Shaping a minibinder against an HxlR family regulator

A proline, set between a methionine and a second proline in a loop, is the landmark of this site on a bacterial HxlR family transcriptional regulator. The binder has 65 residues and faces the target mainly with its third helix.

Target sequence: MTSNPPVWNVMLDTCPSRTSLARIANKWTAMIVIALSEGPARFGTVRHAVGGISGKVLASTLRDLERDGILTRTAFDEMPPRVEYELTPLGQTLREPLMALGLWAEQHIEEVLGARDAFDDRRSDETGSTPESEKLPRRGL

Starting binder: PNISEEDQKIIDAGIKAMKEVKDPPSEEKKKIVRESIKVVEKYYSEDSKFRINFTDQAEYVLFLN

The two are predicted to dock like this:
């Protein structure tokens, strides 16, 4: 007999664990958590460490992570205040799984790109389009 | 730095506008913050603690939604 809510299951559309999974599936979350792994950092430091992130995406992601208890935002008594972001103990538990996902991506990117190119080449042959301009589709960062 | 009295008022208005970090700022407050950033950049170098703190908070506030 459990003393807590029913066993959570991300495969159920009613399970609130899906919202946490969606949060951590965000690529920016992984990079921000990694950037904060060595200790507290200011907004500008995180933005510089996470190549390509916009200020808008960084600010909204930091607010979401703070709301979920993954990091804290501390304003020190200075003028203007110095503000730092730091992983909570909960946020620290995300380092290992997110690093594993990043490692997988780095280790397998050539195979993934090869498969993507093969797919795009077959699509070009089926549609009759000129394949040269479509040989490597881009995903935005 | 030797900051003109007019420019110091603009900087002070920016600091005041950024004090309420809980709520998304009004467009009026965002305008004040944008103007104050320009003035801070005029007088303070990129490695100044004042400018670093100012810029960090301004960027967060301007993009808060």

Every verdict on binding is a prediction, since structures and outcomes alike are computed, not measured. Each variant is made from and compared with the parent sequence, meaning the best design so far. Swaps always refer to binder residues.

Problem: Does p.Asn53Trp, in helix 3, improve binding, or is it a liability?

Solution: It is a large predicted liability. Asn53 hydrogen-bonds to target Glu78 and the Pro80 backbone while nestling against Pro80, Pro81 and Arg82. With tryptophan, the binder cannot be placed reliably, perhaps because the ring is too bulky for this loop.

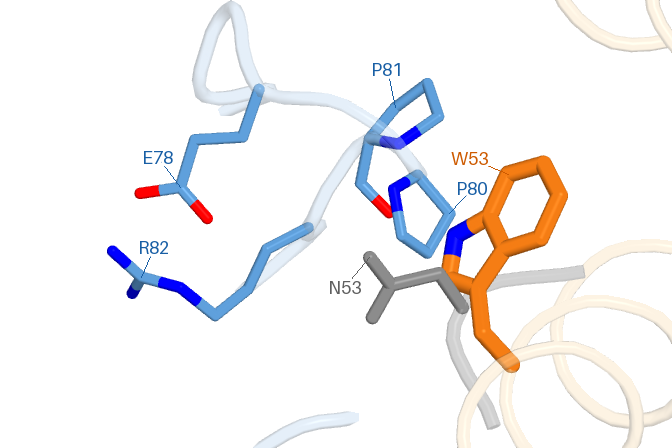
Swap p.Asn53Trp beside target Glu78, Pro80, Pro81 and Arg82, with the old side chain gray, the new one orange and target residues blue. In every panel, a dashed line is a polar contact in that particular model; a bond that most other predictions lack is treated as absent in the text.

Problem: Does the binder bind better with p.Phe54Tyr and p.Asp56Asn, both in helix 3?

Solution: No, it is predicted to bind worse. Either ring at 54 touches target Pro80. Asn56 keeps the hydrogen bond to the target's Gly44 backbone, but loses aspartate's salt bridge with Arg42 and contact with Phe43. The missing charge may matter, though this pair cannot separate the swaps.

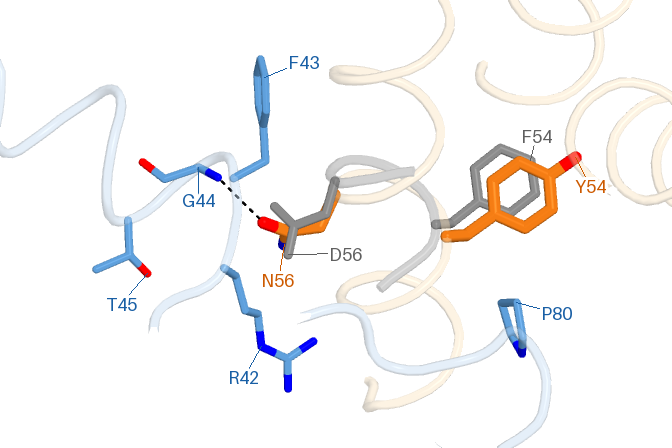
Swaps p.Asp56Asn and p.Phe54Tyr with target Arg42, Phe43, Gly44 and Pro80.

Problem: Is p.Phe63Asn, at the end of helix 3, harmful or helpful?

Solution: Helpful, according to the prediction. Like phenylalanine, asparagine lies against target Gly55 and Lys56, but its amide adds a hydrogen bond to the Lys56 backbone. A compact polar group seems to suit this spot. This variant becomes the parent sequence.

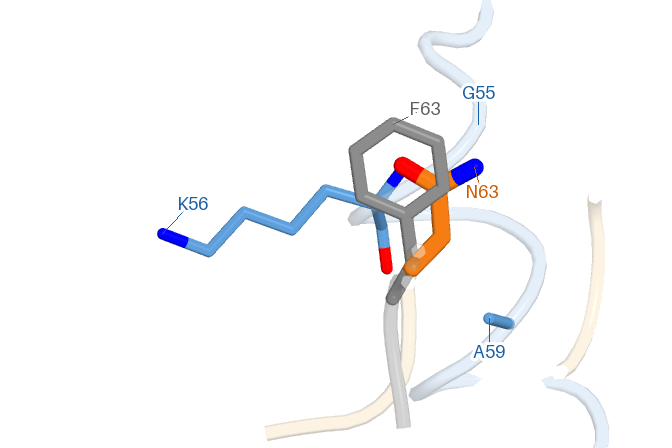
Swap p.Phe63Asn with target Gly55, Lys56 and Ala59.

Problem: Do p.Asp23Glu, in a loop, and p.Phe50Leu, in helix 3, improve binding, or are they a liability?

Solution: They are a predicted liability. Glu23 preserves the salt bridge to target Arg63. Phe50 covers target Met79 and Pro80, whereas leucine reaches only Pro80, so reduced nonpolar contact is a plausible cause.

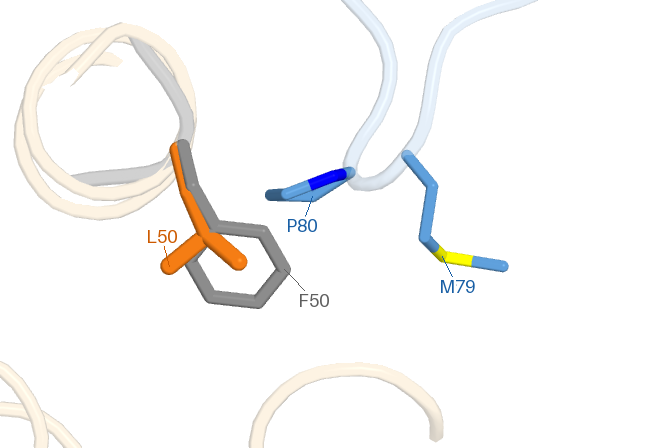
Swap p.Phe50Leu with target Met79 and Pro80.

Problem: Does the binder bind better with p.Asp23Glu and p.Asn63Asp?

Solution: No, computed binding is far worse. This time Glu23 loses the bridge to target Arg63. Asp63 pairs with target Arg47 but gives up the Lys56 backbone bond, possibly because a carboxylate cannot donate a hydrogen bond. Binder Tyr60 and Leu64 also lose touch with target Arg73 and Ala59, respectively.

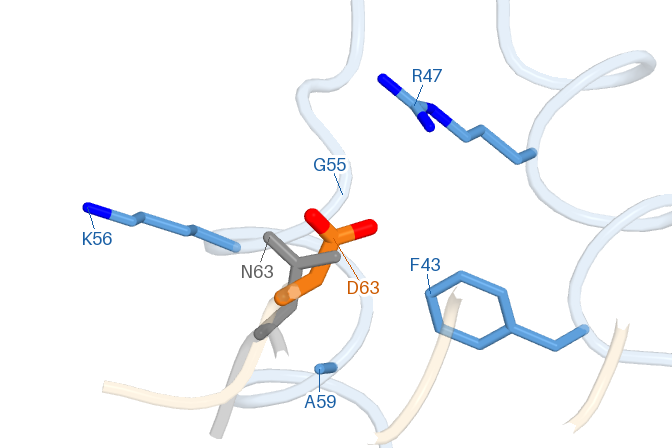
Swap p.Asn63Asp with target Arg47, Gly55 and Lys56.

Problem: Are the helix 3 swaps p.Phe50Tyr, p.Arg51Tyr, p.Thr55Ser and p.Glu59Tyr harmful or helpful?

Solution: Helpful, as modelled. Tyr50 still covers target Met79 and Pro80, while positions 51 and 55 make no lasting contact before or after. Tyr59 stays against target Phe43 but forfeits glutamate's bridge to Arg47.

Elsewhere, target Arg42 gains a contact with binder Ile52 and a salt bridge with Asp56, and binder Gln57 shifts its hydrogen bond from target Arg73 to the Pro81 backbone. Binder Asp23 loses its bridge to Arg63, and Asp56 its bond to the Phe43 backbone. No single swap can take the credit, and all four enter the parent sequence.

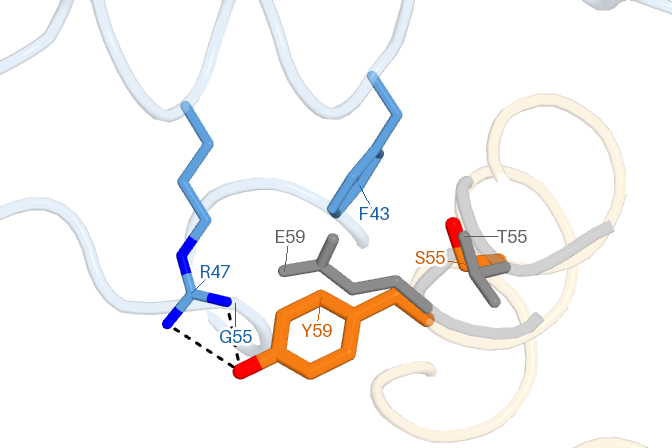
Swaps p.Glu59Tyr and p.Thr55Ser with target Phe43, Arg47 and Gly55.

Problem: Do p.Lys22Trp, p.Asn53Asp, p.Tyr59Phe and p.Leu64Met improve binding, or are they a liability?

Solution: They are a severe predicted liability, and no dependable arrangement emerges. In the parent sequence, loop residue Lys22 has no regular partner, Tyr59 meets target Phe43, and tail residue Leu64 meets Ala59 and Arg63. Asp53 would put a negative charge near target Glu78, but repulsion is only one candidate explanation.

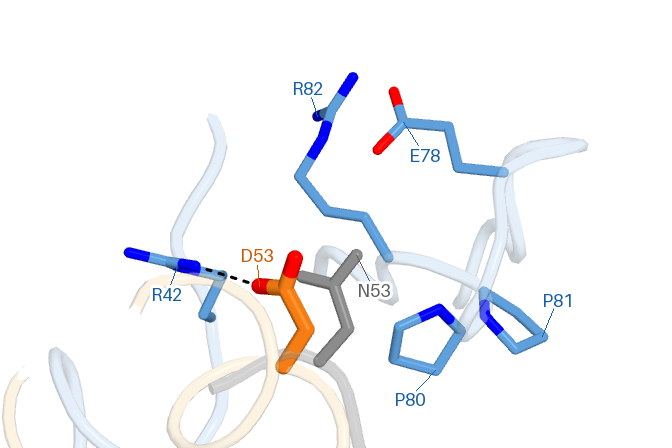
Swap p.Asn53Asp with target Glu78, Pro80, Pro81 and Arg82.

Problem: Does the binder bind better with p.Asn53Leu and p.Tyr59Asp?

Solution: No, the prediction is about the same. Leu53 touches target Pro80 and Arg82 without asparagine's hydrogen bonds, Asp59 still meets Phe43, and binder Ile52 leaves Arg42. Those hydrogen bonds thus seem dispensable, unless the swaps offset each other. The parent sequence stays.

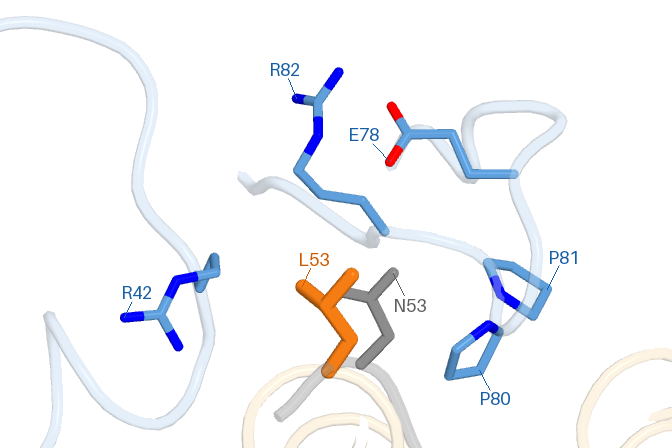
Swap p.Asn53Leu with target Glu78, Pro80, Pro81 and Arg82.

Problem: Are p.Tyr50Phe and p.Phe54Gln harmful or helpful?

Solution: Very harmful, by prediction. Both positions keep their partners. Binder Gln57 loses its bond to the target's Pro81 backbone, although binder Ile15 gains contact with Met79 and Pro80 and Asp23 regains Arg63. Polar glutamine may cover target Pro80 less well than a phenyl ring does.

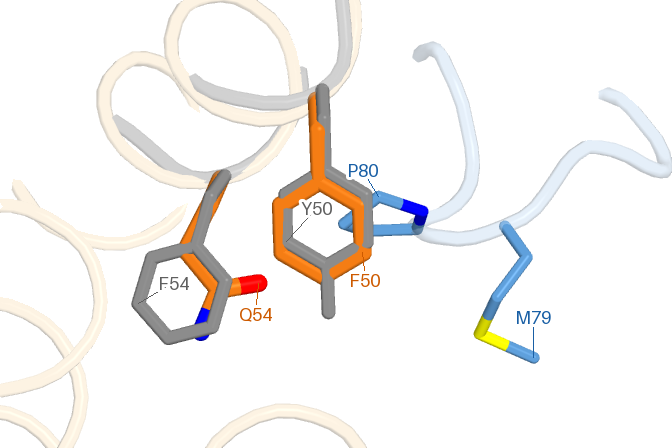
Swaps p.Tyr50Phe and p.Phe54Gln with target Met79 and Pro80.

Problem: Does p.Phe54Tyr alone improve binding, or is it a liability?

Solution: It is a liability in the model. Both rings rest on target Pro80, so the contacts do not explain the cost of the hydroxyl. The result does suggest that p.Asp56Asn need not bear all the blame for the earlier pairing.

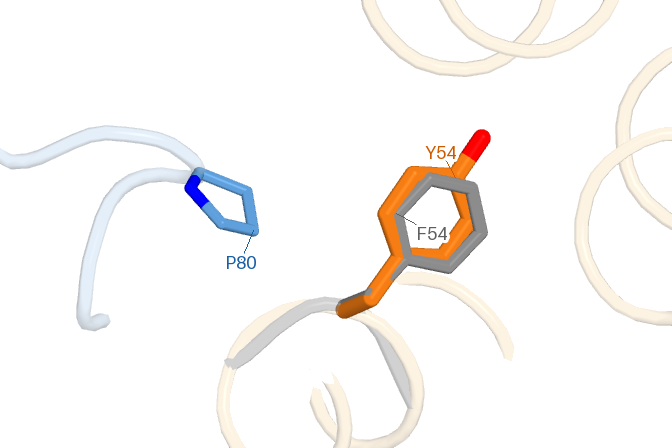
Swap p.Phe54Tyr with target Pro80.

Problem: Does the binder bind better with p.Lys49Arg and p.Tyr60Trp, both in helix 3?

Solution: No, it is expected to bind far worse, and its placement becomes uncertain. Lys49 only grazes target Glu78, whereas Tyr60 sits among target Phe43, Ala59, Arg73 and Tyr85. An oversized ring in that niche is the likelier cause, though it is not tested alone.

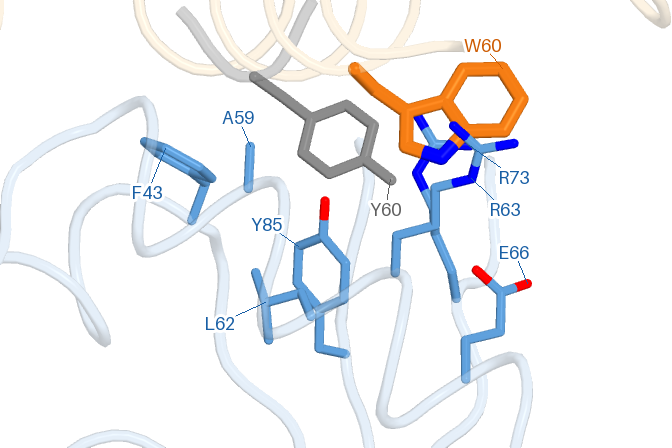
Swap p.Tyr60Trp with target Phe43, Ala59, Arg73 and Tyr85.

Problem: Is p.Glu46Lys, in a loop, harmful or helpful?

Solution: Neither, apparently, as predicted binding is about the same. Neither side chain engages the target consistently, which probably explains why reversing the charge is tolerated. The swap is not kept.

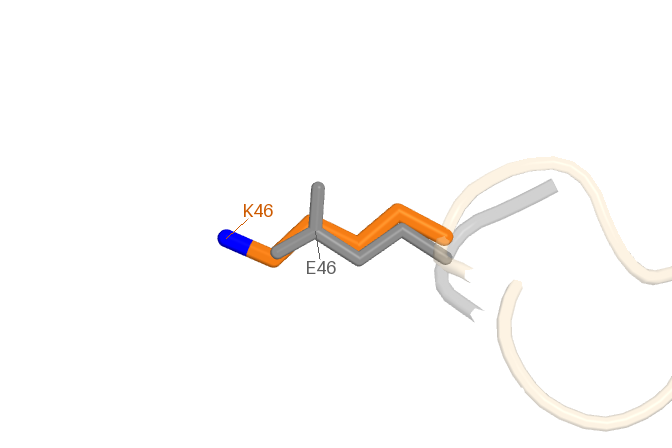
Swap p.Glu46Lys, with no target residue near enough to draw.

Problem: Do p.Tyr50His, p.Tyr59Leu, p.Asn63Gln and p.Asn65Asp improve binding, or are they a liability?

Solution: They are a large computed liability. His50 trades side-by-side contact with target Met79 for a bond to its backbone, and Leu59 stays on Phe43. Gln63 keeps the target Lys56 backbone bond and reaches Ala59, which binder Leu64 lets go. The previously unengaged terminal residue, now Asp65, bridges to Lys56, and binder Ile15 meets Met79 and Pro80. The contacts offer no clear cause, and they show that added bonds do not guarantee a better design.

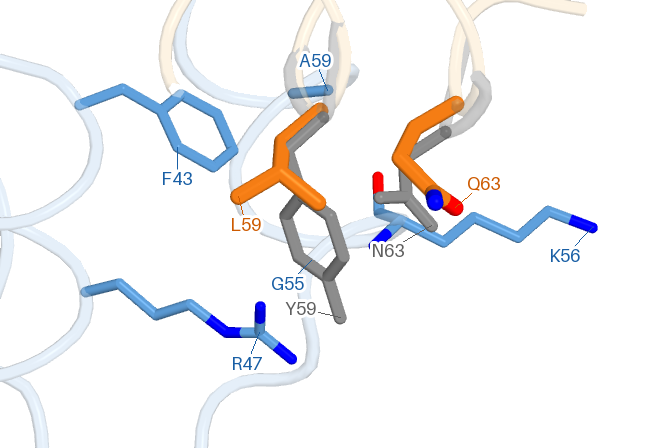
Swaps p.Asn63Gln and p.Tyr59Leu with target Phe43, Gly55, Lys56 and Ala59.

Problem: Does the binder bind better with p.Lys29Glu, in helix 2, and p.Tyr59Gln?

Solution: Yes, it is predicted to bind better. Gln59 retains the contact with target Phe43 and adds a hydrogen bond to Arg47, whose charged tip suits an amide oxygen. Binder Ile15 picks up Met79, and Asp23 again bridges to Arg63. Position 29 has no stable partner either way, so Gln59 looks the likelier contributor. Both swaps join the parent sequence.

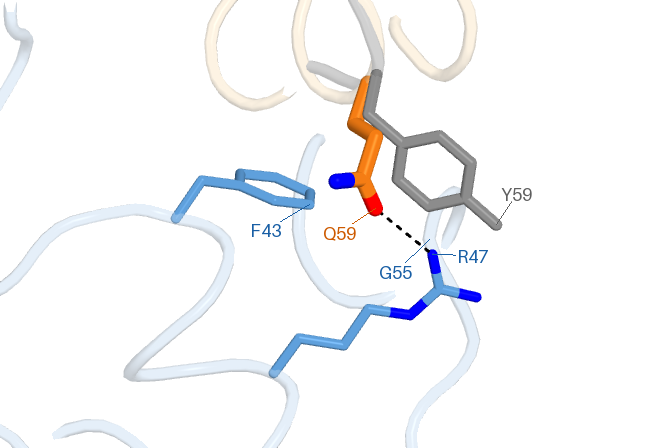
Swap p.Tyr59Gln with target Phe43, Arg47 and Gly55.

Problem: Are p.Asp23Glu, p.Phe54Leu, p.Gln57Asp and p.Asn63Asp harmful or helpful?

Solution: Very harmful in the prediction, which yields no trustworthy complex. The swaps alter, in order, the binder's partners for target Arg63, Pro80, the Pro81 backbone and the Lys56 backbone. Replacing two helix 3 amides with acids removes hydrogen-bond donors, which may contribute.

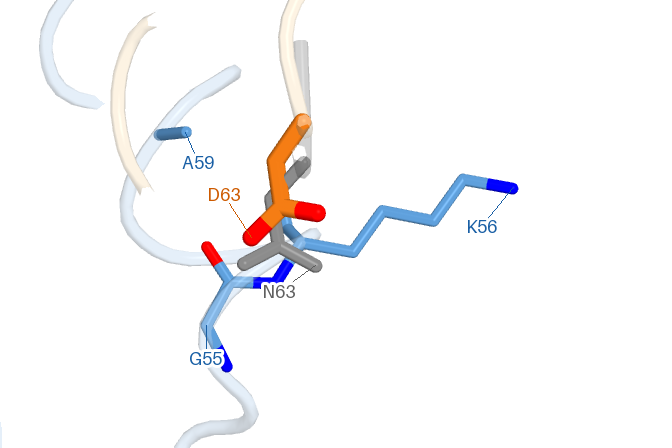
Swap p.Asn63Asp with target Gly55, Lys56 and Ala59.

Problem: Do p.Tyr50Phe, p.Ser55Thr, p.Gln59Glu and p.Asn63Phe improve binding, or are they a liability?

Solution: These returns to starting residues are a large predicted liability. Contacts at 50 are unchanged, and 55 stays unengaged. Phe63 spreads onto target Phe43 and Arg47, and binder Tyr60 gains Tyr85, but positions 57, 59 and 63 all lose their hydrogen bonds. Broader contact seemingly fails to replace them.

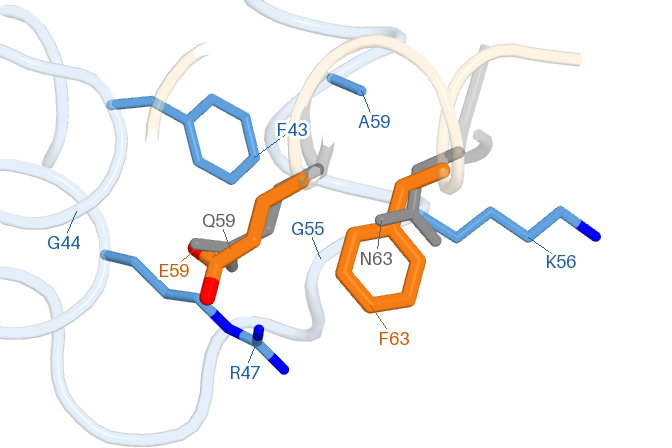
Swaps p.Asn63Phe and p.Gln59Glu with target Phe43, Arg47, Gly55 and Lys56.

The best design overall is the variant that adds p.Lys29Glu and p.Tyr59Gln. Relative to the start, it carries p.Lys29Glu, p.Phe50Tyr, p.Arg51Tyr, p.Thr55Ser, p.Glu59Gln and p.Phe63Asn. Its predicted binding is far better, and its interface is modelled with confidence.

Final binder: PNISEEDQKIIDAGIKAMKEVKDPPSEEEKKIVRESIKVVEKYYSEDSKYYINFSDQAQYVLNLN

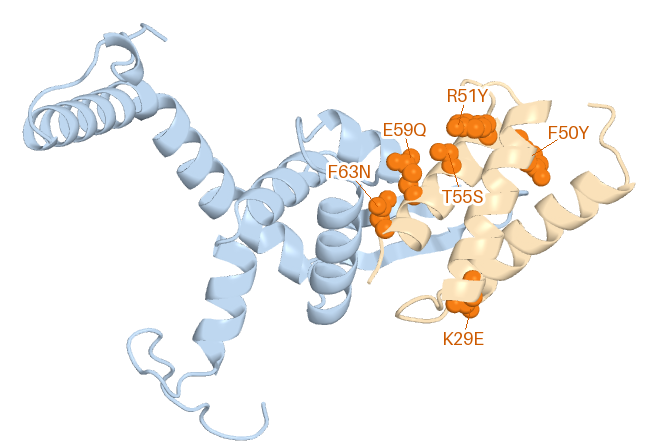
The whole final complex, with the target pale blue, the binder pale orange and side chains that differ from the start as orange spheres.

The predictions favor a third helix that covers the target's Met79 and Pro80 with rings, Tyr50 and Phe54, assisted by Ile15 from helix 1. They favor a modest side chain at 53, where asparagine serves and leucine seems tolerated, and Tyr60 against target Phe43, Ala59 and Arg73. Binder Asp56 and Asp23 supply acids for target Arg42 and Arg63, with Ile52 and Leu64 alongside. Amides complete the interface: Gln57 for the target's Pro81 backbone, Gln59 for Arg47, and Asn63, the only gain shown by a lone swap, for the Lys56 backbone.

The predictions argue directly against tryptophan at binder position 53 and tyrosine at 54. Less certainly, because the swaps come in groups, they also disfavor tryptophan at 60, aspartate at 53, 57 or 63, glutamate at 23, and giving up the six-membered ring at 50 or 54.